# A nanobody against DNA polymerase III subunit chi

The target is DNA polymerase III subunit chi from Sphingomonadaceae.

Target sequence: MARVDFYHLTRDPAPLVLARLAERVLTSGDRLLVVSGERAISETVDAALWAAIPESFLAHMPAGSPLAEQVHEPVILADNLELVGPSAPSIVALADGQWRDEALGFARTLFLFDGSRIDEARAAWRSLSKREGISCHYWKQDDAGRWKEGP

Starting nanobody: QVQLVESGGGLVQAGGSLRLSCAASGNLYNIDAVGWYRQTPGSQRELVATIEDKNVFGAGNTNYVDSVKGRFTISGDNAKNTVYLQMSSLKPEDTAVYYCNLEREDEEYDSFINYWGQGTQVTVSS

Here is the predicted structure of the unmutated complex.
Amino acid sequence: MARVDFYHLTRDPAPLVLARLAERVLTSGDRLLVVSGERAISETVDAALWAAIPESFLAHMPAGSPLAEQVHEPVILADNLELVGPSAPSIVALADGQWRDEALGFARTLFLFDGSRIDEARAAWRSLSKREGISCHYWKQDDAGRWKEGP
Amino acid sequence: QVQLVESGGGLVQAGGSLRLSCAASGNLYNIDAVGWYRQTPGSQRELVATIEDKNVFGAGNTNYVDSVKGRFTISGDNAKNTVYLQMSSLKPEDTAVYYCNLEREDEEYDSFINYWGQGTQVTVSS
């Protein structure tokens, strides 16, 4: 069964939220593939992961590094979902607000999006939430910044 | 908060007709779509027909999967909060459990909530 978590970014930006999610993924003993089609987003995520490292080490290679050189890193930064097979991470984060059906090949997808992508996210929710074998979860921050799961 | 009760399934011979009903009750505000899905063992539920947009129990926009176009008709009754599926020219491949679905918009979380009925069996014998 595939799990998809929809993170509606209403307060914190994607790189900050992603750095925190990456720490949780690595603490659980899992690895993370981070996907963005926009280099600026990948570079900002790269910087956010480095800013988190002084207190916890989030090992990764710089944004833009070849996938073949990253395949064993705890966090892999890529612009596509072509990394597959037994050595691929089981968890993927979509950091640019663009839904990609190929993400369903992963055990868990972290789909991060903001208000500029809300219509695309709602369309993805409609489609995915009616599919058997897919568990969809919707998260939004409250006024105190705490992540709360919706119905 | 929303309950869906399907009825009207049963055994019918190929070429025959059947009418399914789905009565909705509870809090029926912000309904975005209602419709019928069907499922055979070992397969995903597939869309059959929907009524979307405003007034889903009345004159909303209808959509059908290609395999049932011209044979099935979805309609609603606002007074009874009920949606129907009129099935004609039934084929053995229409044999499935038919589920009613109601989609509510959740404005607080900007998501959609799905409600499903228990399903009603339709069996088409050759």
């Amino acid at each position: 069964m595939a799990r998809v978590d929809f993170y509606h970014l209403t307060r914190d930006p994607a790189p900050l939220v992603l750095a925190r999610l990456a720490e949780r993924v690595l603490t659980s003993g899992d690895r993370l593939l981070v996907v963005s089609g926009e280099r600026a987003i990948s570079e900002t995520v790269d910087a956010a992961l480095w800013a988190a490292i002084p207190e916890s080490f989030l090992a990764h290679m710089p944004a833009g590094s070849p996938l073949a050189e990253q395949v064993h890193e705890p966090v892999i930064l890529a612009d596509n979902l072509e990394l597959v097979g037994p050595s691929a991470p089981s968890i993927v984060a979509l950091a640019d607000g663009q839904w990609r059906d190929e993400a369903l090949g992963f055990a868990r997808t972290l789909f991060l999006f903001d208000g500029s992508r809300i219509d695309e996210a709602r369309a993805a929710w409609r489609s995915l939430s009616k599919r058997e074998g897919i568990s969809c979860h919707y998260w939004k921050q409250d006024d105190a910044g705490r992540w709360k799961e919706g119905p | 908060q929303v309950q869906l009760v399907e009825s009207g399934g049963g055994l019918v011979q190929a070429g025959g007709s059947l009418r399914l009903s789905c009565a909705a009750s509870g809090n029926l505000y912000n309904i975005d779509a209602v419709g019928w899905y069907r499922q055979t063992p070992g397969s995903q539920r597939e869309l059959v027909a929907t009524i979307e947009d405003k007034n889903v129990f009345g004159a909303g926009n209808t959509n059908y999967v290609d395999s049932v176009k011209g044979r099935f008709t979805i309609s609603g009754d606002n007074a009874k909060n009920t949606v129907y599926l009129q099935m004609s020219s039934l084929k053995p491949e229409d044999t499935a459990v038919y589920y009613c679905n109601l989609e509510r918009e959740d404005e607080e979380y900007d998501s959609f909530i799905n409600y499903w009925g228990q399903g009603t069996q339709v069996t088409v014998s050759s």

Every structure here, and every gain, loss or tie, is a computational estimate rather than a measurement.

## CDR3 and CDR1 contacts

The first variant pairs p.Ser111Trp with p.Asn114Asp in the binder's CDR3 (numbering is sequential along each chain). Ser111 rests on target Trp125 and Tyr138, while Asn114 hydrogen-bonds to target Ser129 and Lys130. With both swaps, the binder is predicted to bind better, and this becomes the parent sequence.

Trp111 also reaches target Phe113, Ile118, Ala121 and Arg122, and Asp114 forms a salt bridge with Lys130. Added hydrophobic burial and charge pairing plausibly outweigh lost contacts, including backbone hydrogen bonds to target Tyr138 and Lys140.

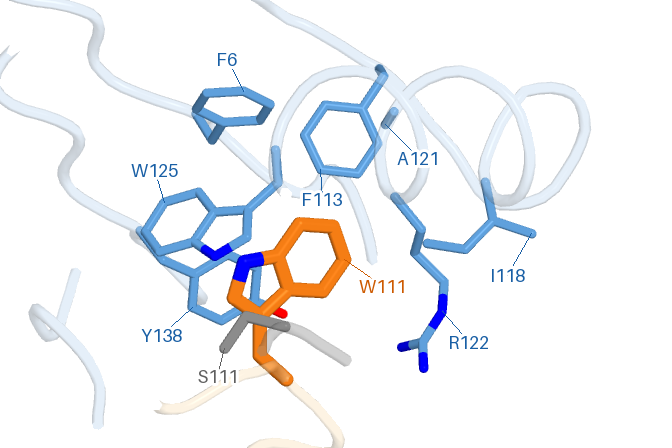
The p.Ser111Trp swap, old side chain gray and new orange, with target residues including Phe113, Trp125 and Tyr138 in blue. In every panel, a dashed line is a polar contact in that particular model; the discussion ignores those that don't recur across predictions.

Next come p.Asp32Phe in CDR1, where the aspartate only grazes target Arg122, and p.Ile113Leu in CDR3, against target Pro151. Once they are made, the modelled interaction is strengthened, and both carry forward. Phe32 lies against target Arg126, as aromatic rings often do, while Leu113 keeps the proline contact. Either could be responsible.

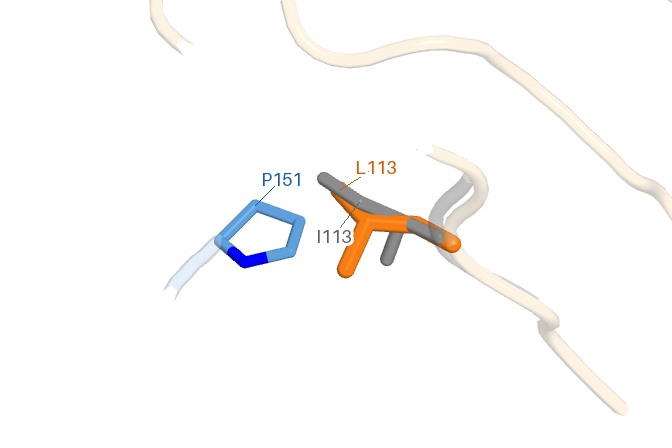
The p.Ile113Leu swap beside target Pro151.

## Binder position 111

Consider p.Trp111Glu, which replaces the ring system lying across target Phe113, Ile118, Trp125, Tyr138 and their neighbours. It badly hurts predicted binding. No reliable docked arrangement emerges, probably because a carboxylate suits this largely nonpolar patch poorly.

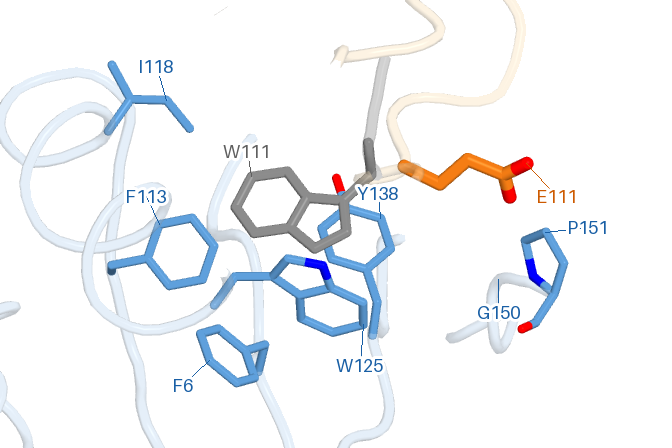
The p.Trp111Glu swap with target Phe113, Ile118, Trp125 and Tyr138.

The p.Trp111Phe swap offers that patch a smaller aromatic. In this variant, the computed interaction is greatly weakened, and the binder's placement is uncertain. Aromatic character alone seems insufficient, so the indole's size or shape may matter.

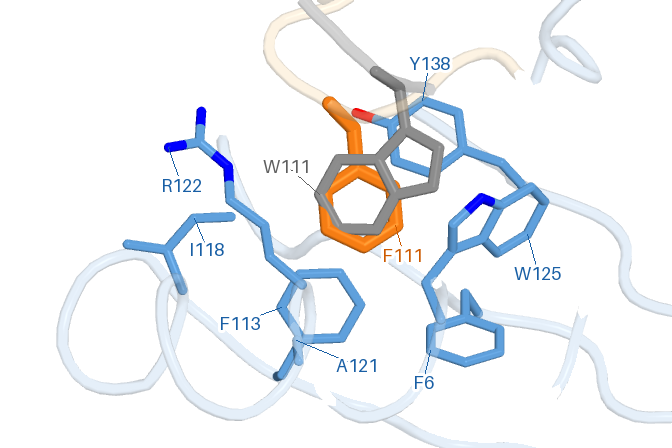
The p.Trp111Phe swap with target Phe113, Ile118, Trp125 and Tyr138.

## Around target Pro151

The swaps p.Asp106Gly and p.Leu113Phe alter CDR3 residues that both touch target Pro151. Against the parent sequence, this variant loses heavily on predicted affinity. The binder's new Phe113 meets target Gly150 and Pro151, but Gly106 makes no lasting contact. Glycine may loosen the loop, though the pairing leaves the cause open.

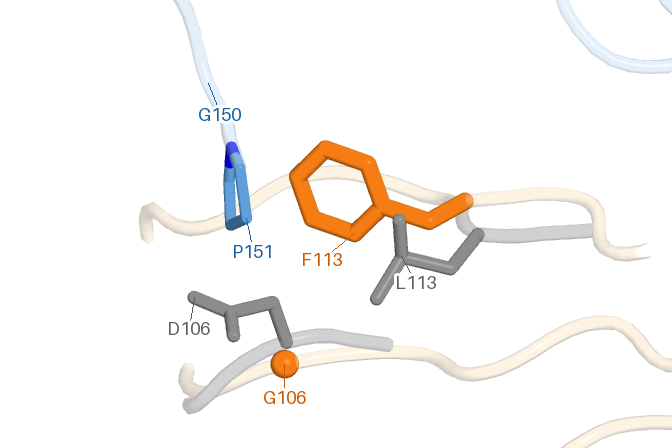
The p.Leu113Phe and p.Asp106Gly swaps beside target Gly150 and Pro151.

As for p.Tyr109Lys, which removes a ring resting on target Tyr138, Gly150 and Pro151, the binder is expected to bind worse. Lys109 merely brushes target Arg122. A flexible, charged chain probably cannot replace the ring's flat packing surface.

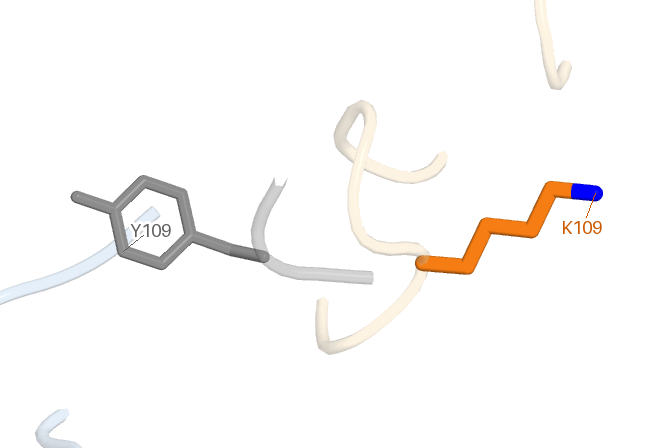
The p.Tyr109Lys swap, with the old binder overlaid on the new pose and no target residue near enough to draw.

The p.Tyr109Phe swap keeps that ring and removes its hydroxyl. Once it is made, the predicted interaction is strengthened, and Phe109 joins the parent sequence. It retains tyrosine's contacts and adds target Lys140, Lys148 and Glu149, perhaps because the ring settles closer without a polar tip to accommodate.

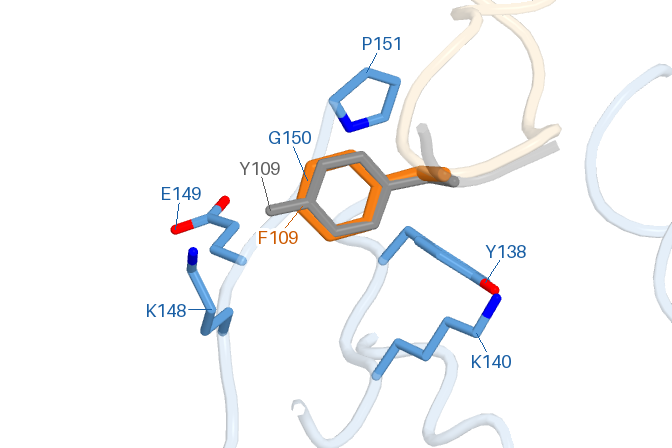
The p.Tyr109Phe swap among target Tyr138, Lys140 and Lys148 to Pro151.

## The target's helix and neighbouring strands

Take p.Phe32Asp with p.Trp111Ser, restoring the starting residues at target Arg126 and the patch around target Trp125. The pair severely hurts predicted binding, and no dependable complex appears. Emptying the patch is a likely cause, given the single swaps at 111, though Asp32 may contribute.

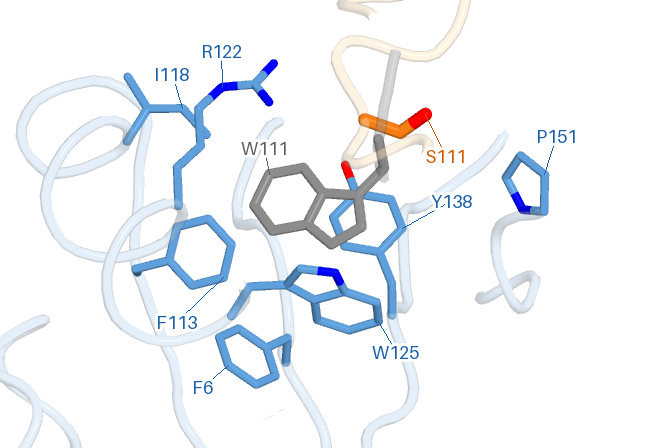
The p.Trp111Ser swap with target Phe113, Ile118, Trp125 and Tyr138.

The pair p.Asp106Glu and p.Phe109Tyr lengthens the acid touching target Pro151 and returns the hydroxyl to the ring beside target Tyr138. In this variant, the modelled interaction is much weaker. Glu106 still touches Pro151, while Tyr109 loses target Lys140, Lys148 and Glu149. Tyrosine's earlier disadvantage was smaller, suggesting that Glu106 also costs something.

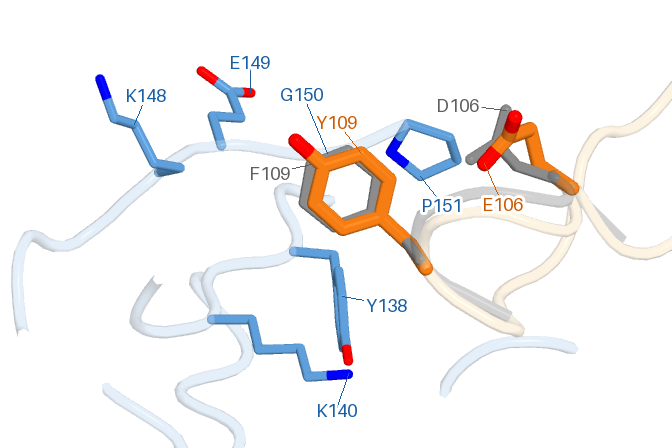
The p.Phe109Tyr and p.Asp106Glu swaps near target Tyr138, Lys140 and Lys148 to Pro151.

Together, p.Glu103Ile and p.Asp114Asn neutralize two CDR3 acids. Glu103 forms salt bridges with target Arg126 and Lys130, and Asp114 engages target Ser129 and Lys130. Against the parent sequence, the variant loses badly on computed affinity. It docks unreliably, plausibly because this basic stretch of helix loses charge partners.

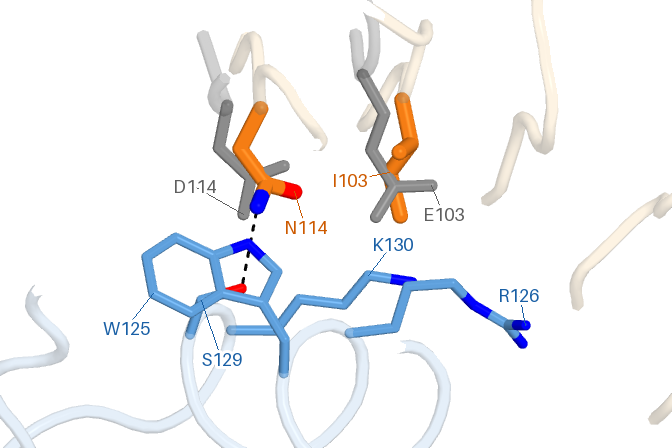
The p.Glu103Ile and p.Asp114Asn swaps facing target Arg126, Ser129 and Lys130.

As for p.Asp106Gly alone, which removes the side chain touching target Pro151, the binder is predicted to bind far worse. Its position becomes uncertain. So small a contact hardly explains this, and the aspartate may instead help shape CDR3.

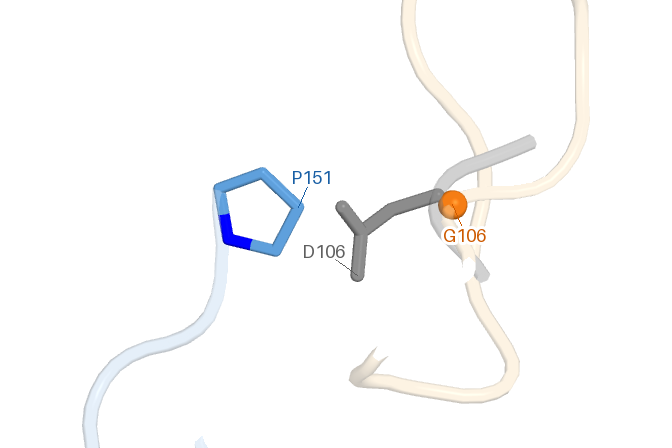
The p.Asp106Gly swap beside target Pro151.

With p.Glu103Tyr and p.Phe112Tyr, tyrosines replace the acid bridging target Arg126 and Lys130 and the ring lying on target Arg122, Trp125 and Arg126. Once both are made, the predicted interaction is severely undermined, without a trustworthy pose. Lost charge pairing or a poorly accommodated hydroxyl at 112 could be responsible.

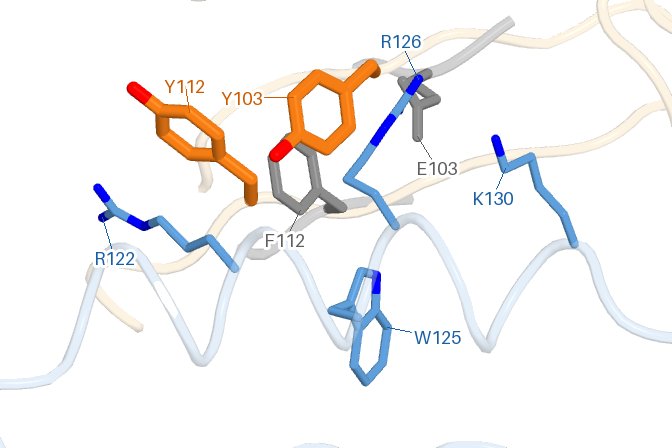
The p.Phe112Tyr and p.Glu103Tyr swaps with target Arg122, Trp125, Arg126 and Lys130.

Now consider p.Trp111Met, on the patch around target Trp125, with p.Asp114Tyr, at the contacts to target Ser129 and Lys130. They greatly hurt expected binding, and the model cannot place the binder reliably. Methionine lacks the broad ring and tyrosine the charge, so either may be costly.

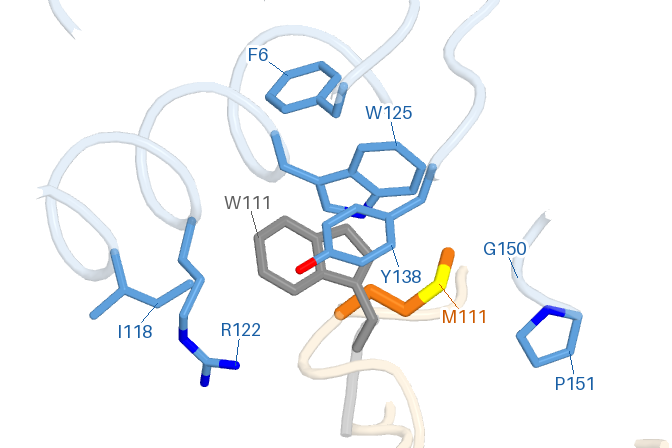
The p.Trp111Met swap with target Ile118, Trp125 and Tyr138.

The swaps p.Phe109Leu and p.Trp111Tyr change two rings that share target Tyr138 and Pro151. In this variant, the computed interaction is sharply weakened, with no convincing docking. Both replacements are smaller and may leave the surface underfilled, but their effects cannot be separated.

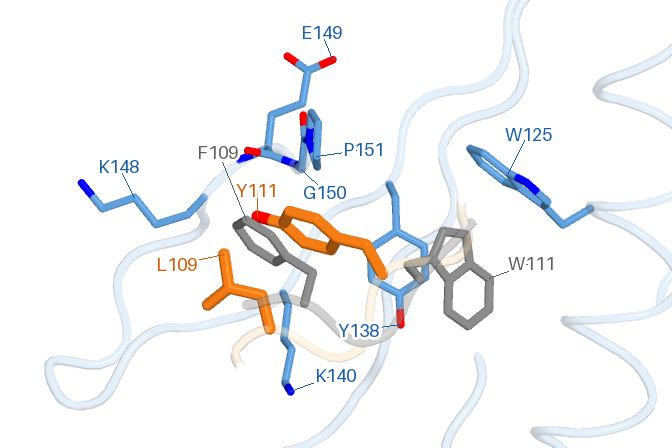
The p.Trp111Tyr and p.Phe109Leu swaps near target Trp125, Tyr138 and Pro151.

## Target Arg126 and Pro151

The p.Phe32Thr swap removes the CDR1 ring from target Arg126. Against the parent sequence, it roughly ties on predicted affinity, so Phe32 stays. Thr32 scarcely reaches the arginine, while binder Glu103 now packs against it. The ring appears dispensable.

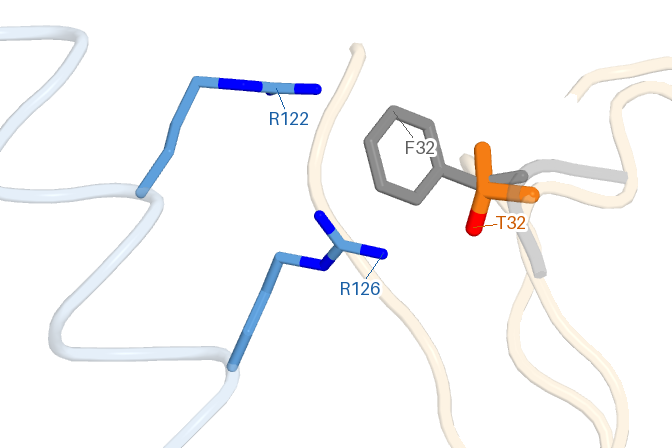
The p.Phe32Thr swap near target Arg122 and Arg126.

As for p.Asp106Ile, which puts a branched hydrophobe where aspartate touches target Pro151, the binder is expected to bind far worse. Ile106 keeps that contact, but binder Trp111 loses Pro151 and Phe109 loses target Lys148. Despite new contacts elsewhere, the loop may sit less favorably, consistent with a structural role for aspartate.

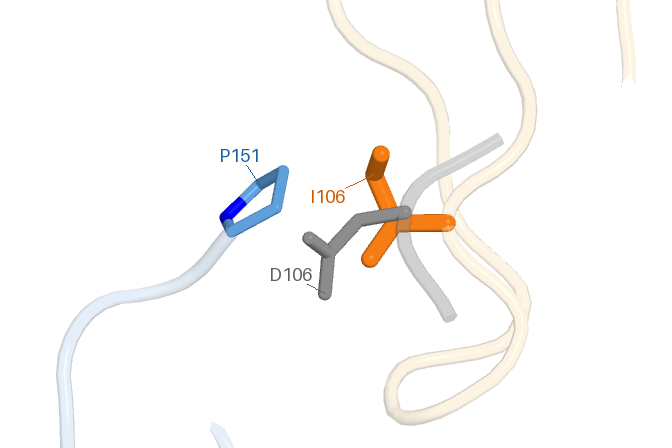
The p.Asp106Ile swap beside target Pro151.

The p.Glu103Ala swap trims away the carboxylate paired with target Arg126 and Lys130. Once it is made, the modelled interaction is deeply undermined and the docking is uncertain. This isolates Glu103 as important, most likely through its salt bridges.

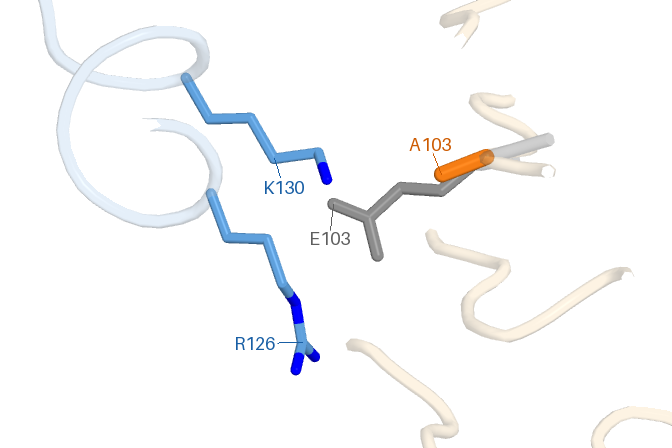
The p.Glu103Ala swap facing target Arg126 and Lys130.

Take p.Phe32Asn, replacing the ring on target Arg126, with p.Glu103Arg, reversing the charge facing target Arg126 and Lys130. They strongly hurt predicted binding, leaving no credible pose. Since position 32 tolerates threonine and 103 does not tolerate alanine, lost salt bridges and added repulsion are the likelier explanation.

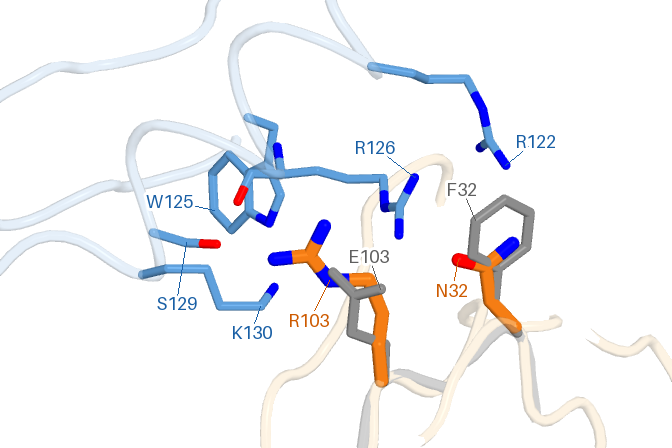
The p.Glu103Arg and p.Phe32Asn variant overlaid on the earlier pose, with target Arg122, Arg126 and Lys130.

## The assembled interface

The best design carries p.Asp32Phe, p.Tyr109Phe, p.Ser111Trp, p.Ile113Leu and p.Asn114Asp. It is predicted to bind far better than the starting nanobody, with a confidently modelled interface.

Final sequence: QVQLVESGGGLVQAGGSLRLSCAASGNLYNIFAVGWYRQTPGSQRELVATIEDKNVFGAGNTNYVDSVKGRFTISGDNAKNTVYLQMSSLKPEDTAVYYCNLEREDEEFDWFLDYWGQGTQVTVSS

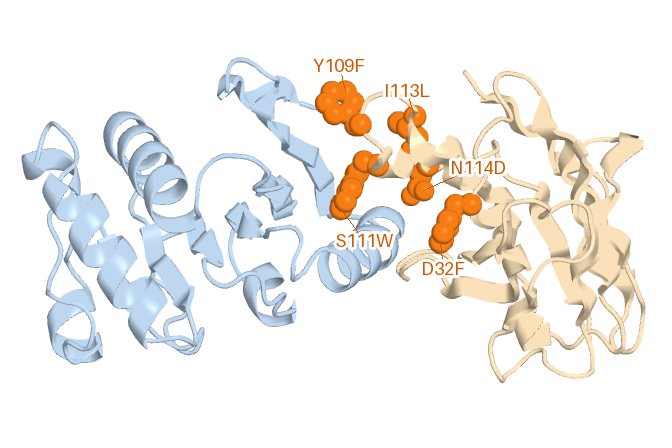
The final complex, target pale blue and binder pale orange, with side chains that differ from the start as orange spheres.

## What the target wants

The predictions favor large, well-fitted CDR3 rings: tryptophan at binder position 111 on the target's Phe113, Ile118, Trp125 and Tyr138 patch, and phenylalanine at 109 against target Tyr138, Lys140 and Lys148 to Pro151. They also favor acids facing the basic helix, especially Glu103 opposite target Arg126 and Lys130, and aspartate at 106, possibly for loop shape.

Binder Phe112, Leu113 and Asp114 look worth retaining, although none is tested alone. Position 32 appears more permissive. Binder Glu105 and framework residues Tyr37, Gln39, Gln44 and Trp116 contact the target but remain untested.

The models disfavor smaller or charged residues at 111, lysine or tyrosine at 109, and removing the acid at 103. They also argue against glycine or isoleucine at 106, and probably glutamate too.